# A nanobody against a TnsA endonuclease N-terminal domain protein

The target was a TnsA endonuclease N-terminal domain-containing protein from unclassified Candidatus Rokubacteria, possibly just one domain of it. Its site consisted mostly of strands and loops.

Target sequence: MPKKRPGQQGVEAIQFAHGTESEFARLLTFYGVPWQYEPTTFPLDWDDQGRVIEAFTPDFYLPDQDLYIELTTKEQRLITAKHRKIRKAQALHPDLKIRLLSRKDCLALARKFGWRKGTTDNPRE

Starting nanobody (VHH, 113 residues): QVQLVESGGGLVQPGRSLRLSCAASGYTRRIYYMAWYRQAPGKQRELVASIISGGSTNYADSVKGRFTISRDNGKNTVYLQMNSLKPEDTAVYYCNVDIGRYWGQGTQVTVSS

This is the structural model for those sequences.
Amino acid sequence: MPKKRPGQQGVEAIQFAHGTESEFARLLTFYGVPWQYEPTTFPLDWDDQGRVIEAFTPDFYLPDQDLYIELTTKEQRLITAKHRKIRKAQALHPDLKIRLLSRKDCLALARKFGWRKGTTDNPRE
Amino acid sequence: QVQLVESGGGLVQPGRSLRLSCAASGYTRRIYYMAWYRQAPGKQRELVASIISGGSTNYADSVKGRFTISRDNGKNTVYLQMNSLKPEDTAVYYCNVDIGRYWGQGTQVTVSS
Repeated sequence: MPKKRPGQQGVEAIQFAHGTESEFARLLTFYGVPWQYEPTTFPLDWDDQGRVIEAFTPDFYLPDQDLYIELTTKEQRLITAKHRKIRKAQALHPDLKIRLLSRKDCLALARKFGWRKGTTDNPRE
Repeated sequence: QVQLVESGGGLVQPGRSLRLSCAASGYTRRIYYMAWYRQAPGKQRELVASIISGGSTNYADSVKGRFTISRDNGKNTVYLQMNSLKPEDTAVYYCNVDIGRYWGQGTQVTVSS
């Protein structure tokens, strides 16, 4: 019986930009939710030479949910700026799913995805 | 692991066409950015063309109107149709997935009489 999902990065092997990111990674790991840290950078804008001049790298990707996660603070102006980038990314990439989460929303999300996966993917007789 | 395999390079006369292909494997997420770069001897690698999953494309000025980038999302494959080739297009052409992150080993394009 595998205890850890194949290909899952170890929390200790990653240099997180902020403590809230490492806390979320530990939370996802505890609940058995697979995650990747900063796996994809989305171009948002280009100059007239075709070079990318604005881009966005969400904090996490959850492969089982096909969902990107951006963590945020409670400051409204920072939340507004992050929402702008997310809207621009989604307009350019119609199938892209990104959620902006506060710290408290992260716990609820990890429990929901972990509970649902344990119930669905590992049935016991 | 992600692997990018380019094909379609070769030696051609000026004014002729080539079509490059790049197939990505081992990429488990949806690919949102694919591009072609090129590097001539003694020069820095430069962007040729890019395409995003939504279909928008961008081109270097030197290739506009002659080159066309396209992709097949079902096959994780990007193409470069190169028409009206010139000697200055001579370079190794590299496939890129995820802005500068994953690269192929390159395919040589030589345009010479």

Numbering is sequential along each chain and follows no antibody scheme. All structures and outcomes here reflect a prediction model's reading of the interface, and none was measured in a lab.

In the starting design, CDR1 reached target residues Gln36, Pro39, Thr40, Phe42 and their neighbours, with binder Arg30 forming a salt bridge to target Asp66. CDR2 lay against target Trp46, Leu92 and His93, and CDR3 against the stretch from target Glu38 to Pro43. A script chose the edits, each time applying them to the running best.

## CDR1 and the Phe42 patch

Design 1 combined Tyr32→His in CDR1 with Gly54→Leu in CDR2, and it scored below the starting design. Tyr32 had rested on target Phe42, Tyr68, His93 and Leu96, whereas the smaller histidine reached only Phe42. Leu54 packed against target Leu92 and Pro94, where glycine had offered little contact. A polar ring may have suited this largely hydrophobic patch poorly, or leucine may have strained the loop, but the edits were not separated. Neither was kept.

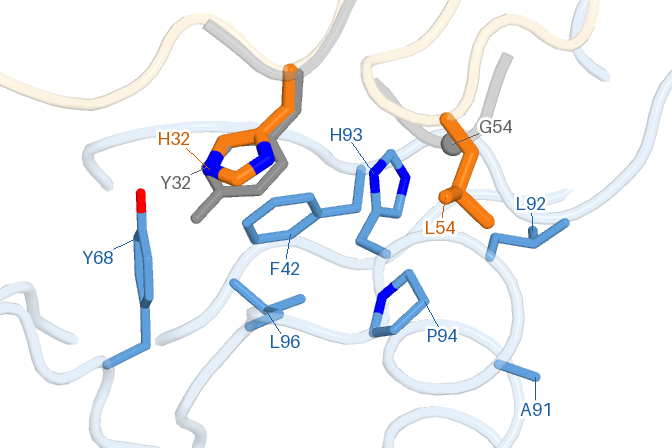
Tyr32→His and Gly54→Leu near target Phe42, Leu92 and His93, with old side chains gray, new ones orange and target residues blue. Each close-up shows one of several predicted models, with close polar atoms joined by dashes; the description keeps to bonds found in a majority of the models.

Design 2 made the CDR1 edit Thr28→Asp, and predicted affinity rose. Threonine had only grazed target Gln36, while aspartate formed a hydrogen bond with it. A carboxylate is a good acceptor for a glutamine amide, and this gain apparently outweighed the loss of binder Arg101's bond to the backbone of target Glu38. The design became the running best.

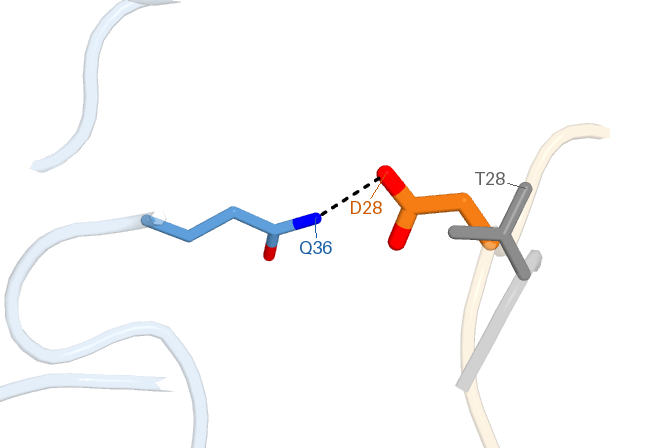
Thr28→Asp beside target Gln36.

Design 3 paired Tyr32→Ile in CDR1 with Tyr59→Lys in CDR2 and was superior by the score. Ile32 sat on target Thr40 and Phe42, giving up Tyr68, His93 and Leu96, while position 59 stayed at the fringe near target Gln49. Binder Arg30 now met target Leu96, binder Ile52 met target Pro43, and the backbone of binder Gly54 bonded to target His93. Binder Arg29 and Arg101 lost hydrogen bonds to target Thr40 and the Pro39 backbone, respectively. A compact hydrophobic residue at 32 may have let its neighbours settle closer, though neither edit could be credited alone. Both were carried forward.

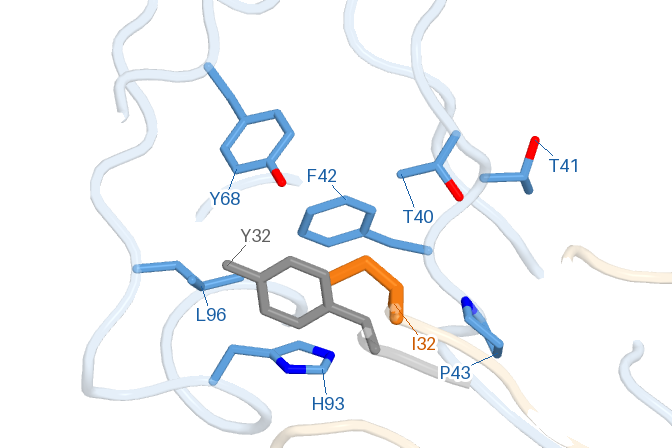
Tyr32→Ile among target Thr40, Phe42, Tyr68, His93 and Leu96.

## The surface around Pro39, Pro43 and Trp46

Design 4 introduced Tyr33→Phe in CDR1 and Ser50→Tyr in CDR2, and predicted affinity fell sharply. Tyr33 had lain against target Pro43, and Ser50 had been just within reach of target Trp46 and Gly50. The variant could not be placed reliably, so its contacts were unknown. Either the missing hydroxyl at 33 or crowding by a large ring at 50 could have been responsible.

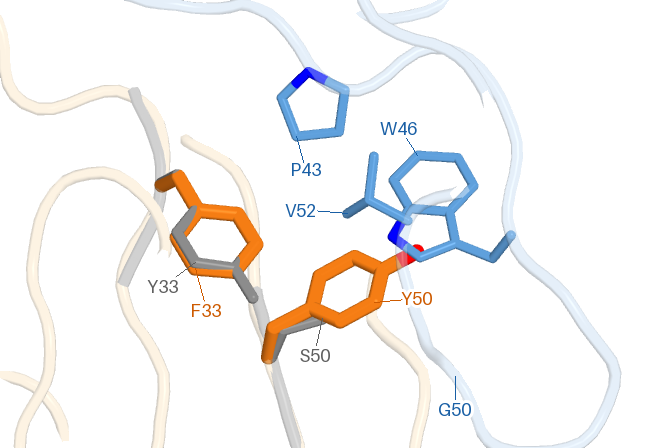
Ser50→Tyr and Tyr33→Phe laid onto the earlier design's pose, near target Pro43, Trp46, Gly50 and Val52.

Design 5, Ile99→Leu in CDR3, scored about level with the running best and was not kept. Leucine covered the same target residues as isoleucine: Thr41, Pro43 and Val52. Binder Arg29 and Arg101 regained the bonds lost in design 3, while binder Asp98 lost one to target Thr40. The patch seemed to accept either shape of aliphatic side chain.

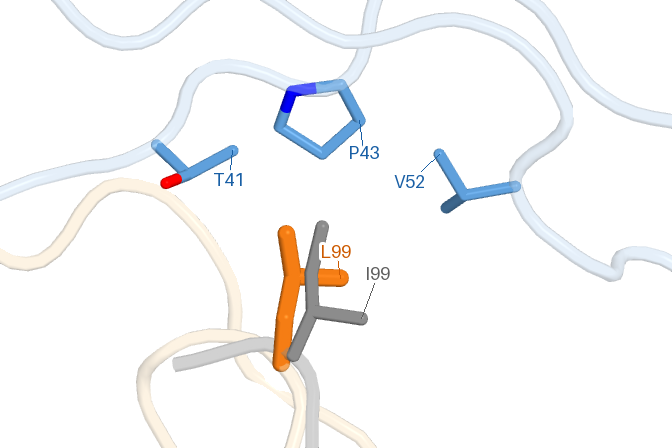
Ile99→Leu against target Thr41, Pro43 and Val52.

Design 6 carried Arg29→Glu in CDR1, Lys59→Leu in CDR2 and Arg101→Phe in CDR3, and it was far inferior by the score. Arg29 had packed against target Pro39 and hydrogen-bonded to its backbone, whereas Lys59 and Arg101 had been marginal. No dependable pose emerged. Glutamate cannot donate a bond to a backbone carbonyl as arginine can, which made position 29 a plausible but unproven cause.

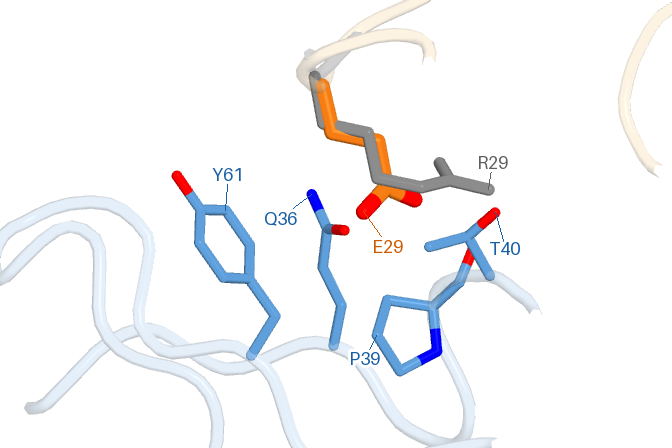
Arg29→Glu laid onto the earlier design's pose, near target Gln36, Pro39, Thr40 and Tyr61.

Design 7 joined Arg29→Ile in CDR1 to Gly54→Ala and Asn58→Glu in CDR2, a set expected to hurt badly. Previously, Arg29 had bonded to the backbone of target Pro39, the Gly54 backbone had bonded to target His93, and Asn58 had leaned on target Trp46. The variant's placement was too uncertain to show which of these mattered, and design 3 remained the running best.

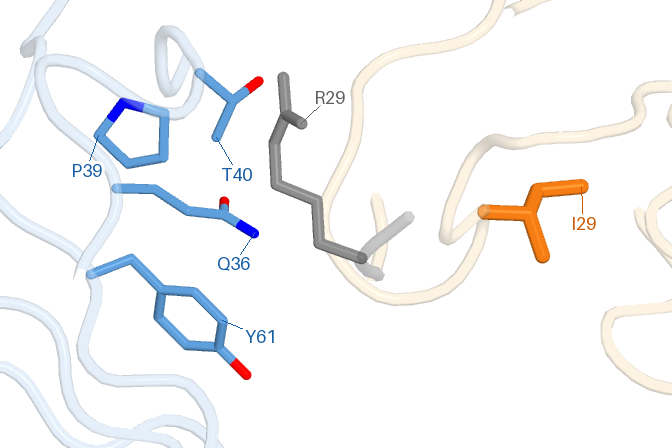
Arg29→Ile overlaid on the earlier design's pose, with target Gln36, Pro39, Thr40 and Tyr61.

In design 8, Ser56→Val in CDR2 left predicted affinity about unchanged. Serine had brushed target Leu92, and valine packed against target Trp46 instead. The added hydrophobic contact brought no evident benefit, and the edit was dropped.

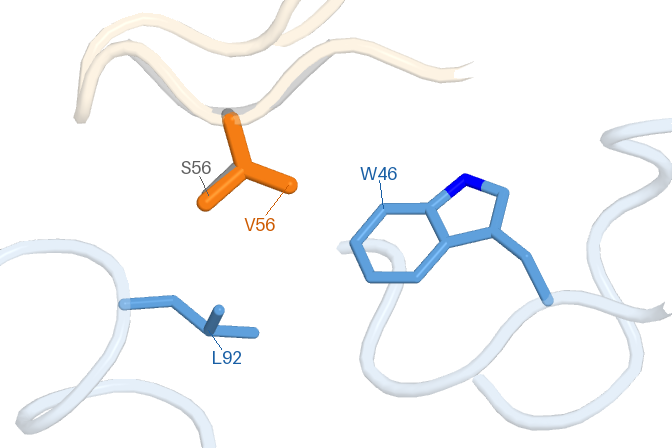
Ser56→Val near target Trp46 and Leu92.

Design 9, Tyr33→Lys in CDR1, scored far below the running best. Tyrosine had covered target Pro43, and with lysine the model found no convincing arrangement of the complex. Aromatic rings pack well against proline, and a flexible, charged chain was probably a poor substitute. This lone edit showed that the prediction was sensitive to position 33, and Tyr33 stayed.

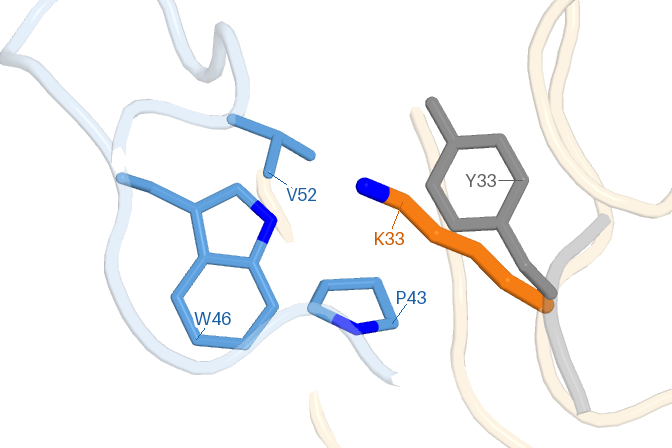
Tyr33→Lys laid onto the earlier design's pose, beside target Pro43, Trp46 and Val52.

## The Gln36 and His93 loops

Design 10 brought together Arg29→His in CDR1 with Ser53→His and Gly54→Asn in CDR2, and predicted affinity increased. His29 preserved arginine's packing and backbone bond at target Pro39, added packing against target Gln36 and Tyr61, and hydrogen-bonded to Gln36. His53 exchanged serine's bond to target His93 for one to Asp95 and lay against His93, Asp95 and Leu96. Asn54 bonded to the backbone of target Leu92 and rested on His93, replacing glycine's backbone bond.

Elsewhere, binder Tyr27 gained a bond to target Thr40, and binder Asp98 gained packing on Thr40 and a bond to the target Thr41 backbone. Binder Ile52 lost contact with target Leu92. Side chains able both to pack and to hydrogen-bond appeared to suit these partly polar loops, although the credit belonged to the set. All three edits entered the running best.

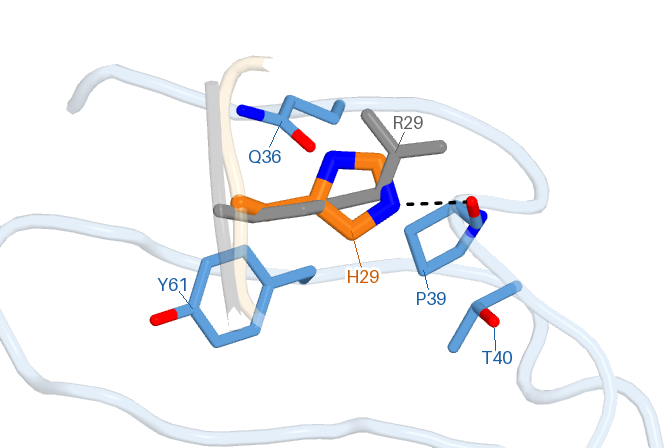
Arg29→His among target Gln36, Pro39, Thr40 and Tyr61.

With His29→Phe in CDR1, design 11 showed a large decrease in predicted affinity. Phenylalanine still packed against target Gln36, Pro39 and Tyr61 and also reached Thr40, but the hydrogen bonds to Gln36 and the Pro39 backbone disappeared. Binder Tyr27 lost its bond to target Thr40, and binder framework residue Asp61 lost packing and a backbone bond with target Gln49. The larger, nonpolar ring may have shifted the nanobody as well as removing polar contacts. His29 was retained.

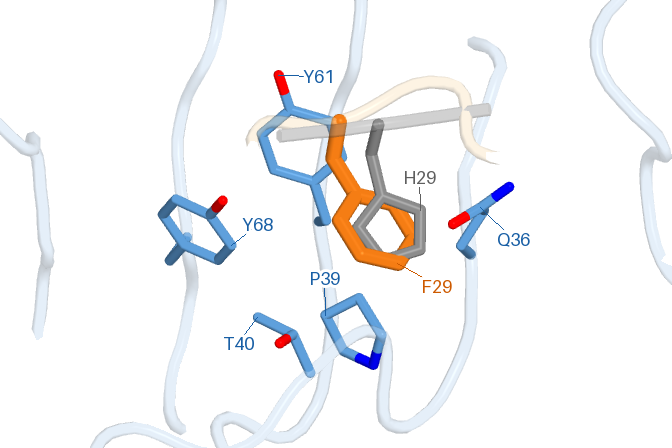
His29→Phe with target Gln36, Pro39, Thr40, Tyr61 and Tyr68.

## Thr40, Thr41 and the surrounding surface

Design 12 made Asp28→Ile in CDR1, Ile52→Glu in CDR2 and Ile99→Val in CDR3, and it scored about the same as the running best. Ile28 packed against target Gln9 and Gln36, where aspartate had by then only skimmed Gln36. Glu52 held on to target Pro43 but not Trp46 or His93, and Val99 traded target Pro43 for Ala55. Binder Tyr27 and His29 gained contacts around target Pro39 and Thr40, while His29's hydrogen bonds and binder Arg30's salt bridge vanished. Gains may have offset losses, and the result suggested that missing bonds alone did not explain design 11. The edits were not kept.

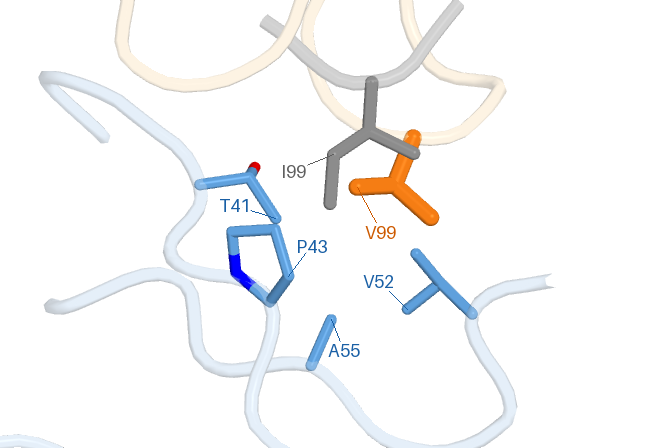
Ile99→Val near target Thr41, Pro43, Val52 and Ala55.

Design 13 changed CDR3 through Asp98→Gln and Ile99→His, and predicted affinity fell steeply. Asp98 had bonded to target Thr40 and the Thr41 backbone, and Ile99 had covered target Thr41, Pro43 and Val52. The new complex could not be modelled with confidence. Leucine and valine had been tolerated at 99, so a polar ring may have fitted badly there, but the longer, neutral residue at 98 was equally suspect.

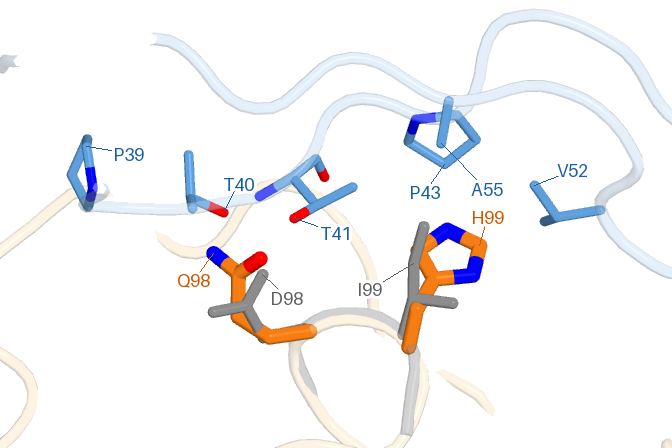
Ile99→His and Asp98→Gln laid onto the earlier design's pose, near target Thr40, Thr41, Pro43 and Val52.

Design 14, Asn58→Gln in CDR2, was expected neither to help nor to hurt. Both amides lay against target Trp46 and Gly50, suggesting room for the extra methylene, although binder His29 stopped packing against target Gln36. The running best was still design 10.

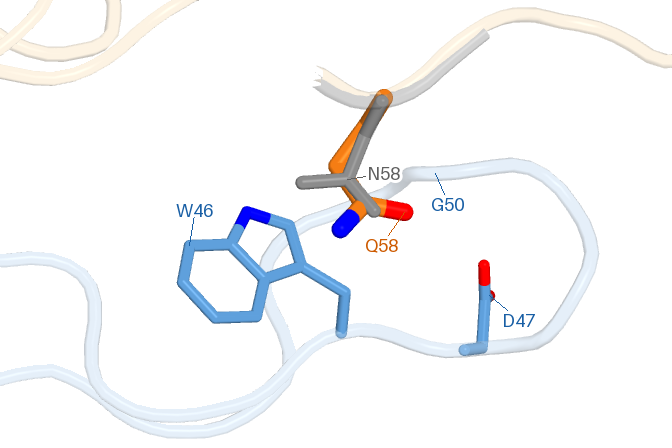
Asn58→Gln beside target Trp46, Asp47 and Gly50.

Design 15 combined His29→Tyr in CDR1, His53→Ser in CDR2 and Asp98→Thr in CDR3, and it scored far below the running best. Tyr29 packed against target Pro39 and Tyr61 without histidine's hydrogen bonds. Ser53 and Thr98 also lost their predecessors' bonds and hardly reached target His93 and Thr41, respectively. Binder Tyr27 lost its bond to target Thr40, and a new salt bridge from binder Arg30 to target Asp95 did not compensate. The result echoed phenylalanine at 29, but contacts had thinned in every CDR.

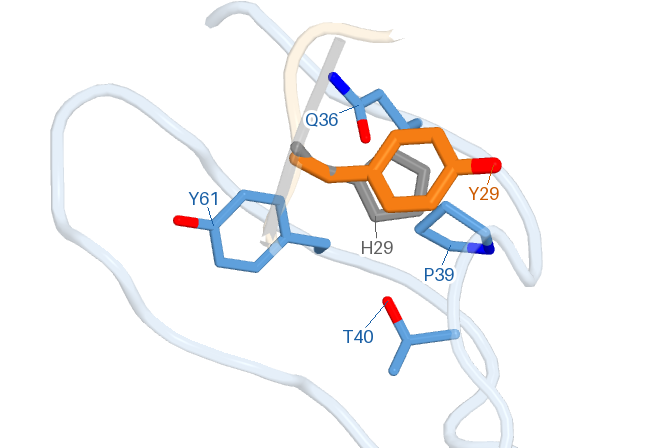
His29→Tyr near target Gln36, Pro39, Thr40 and Tyr61.

In design 16, Tyr27→Phe in CDR1 left predicted affinity about where it was. Removing the hydroxyl ended the bond to target Thr40 and left the ring without a consistent target contact, while binder His53 ceased packing against target Asp95. The Tyr27 bond therefore seemed dispensable. The edit was not adopted.

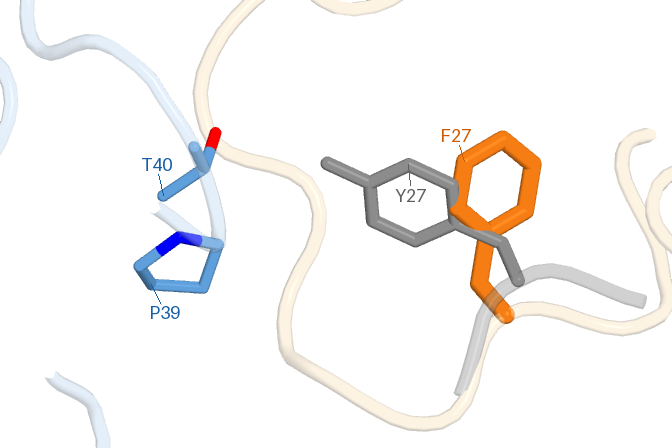
Tyr27→Phe beside target Pro39 and Thr40.

## The whole interface

Design 10 was the best overall. It carried Thr28→Asp, Arg29→His, Tyr32→Ile, Ser53→His, Gly54→Asn and Tyr59→Lys, scored far above the starting design, and had a confidently predicted interface.

Final sequence: QVQLVESGGGLVQPGRSLRLSCAASGYDHRIIYMAWYRQAPGKQRELVASIIHNGSTNKADSVKGRFTISRDNGKNTVYLQMNSLKPEDTAVYYCNVDIGRYWGQGTQVTVSS

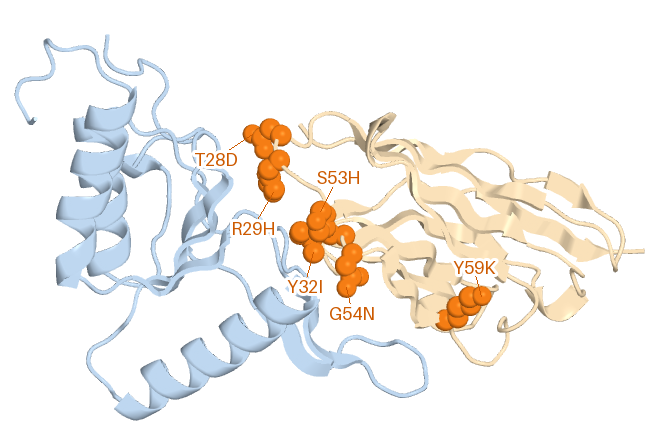
The whole final complex, with the target pale blue, the binder pale orange and side chains that differ from the start as orange spheres.

In CDR1, the predictions favored tyrosine at 33 over target Pro43, and a side chain at 29 that could both pack and hydrogen-bond near target Gln36 and Pro39, as histidine did. Aspartate at 28 was expected to help on its own, and compact, hydrophobic Ile32 on target Phe42 was favored together with Lys59. In CDR2, polar His53 and Asn54 along target Leu92 to Leu96 were favored as a set with His29. In CDR3, the best design kept aspartate at 98 for target Thr40 and Thr41, and an aliphatic residue at 99 against target Val52.

The predictions tolerated modest edits at binder positions 27, 56, 58 and 99, without gain. They argued most directly against lysine at 33 and phenylalanine at 29. On the weaker evidence of combined edits, they also disfavored glutamate, isoleucine or tyrosine at 29, histidine at 32 with leucine at 54, a bulky ring at 50, replacement of Asp98, and histidine at 99.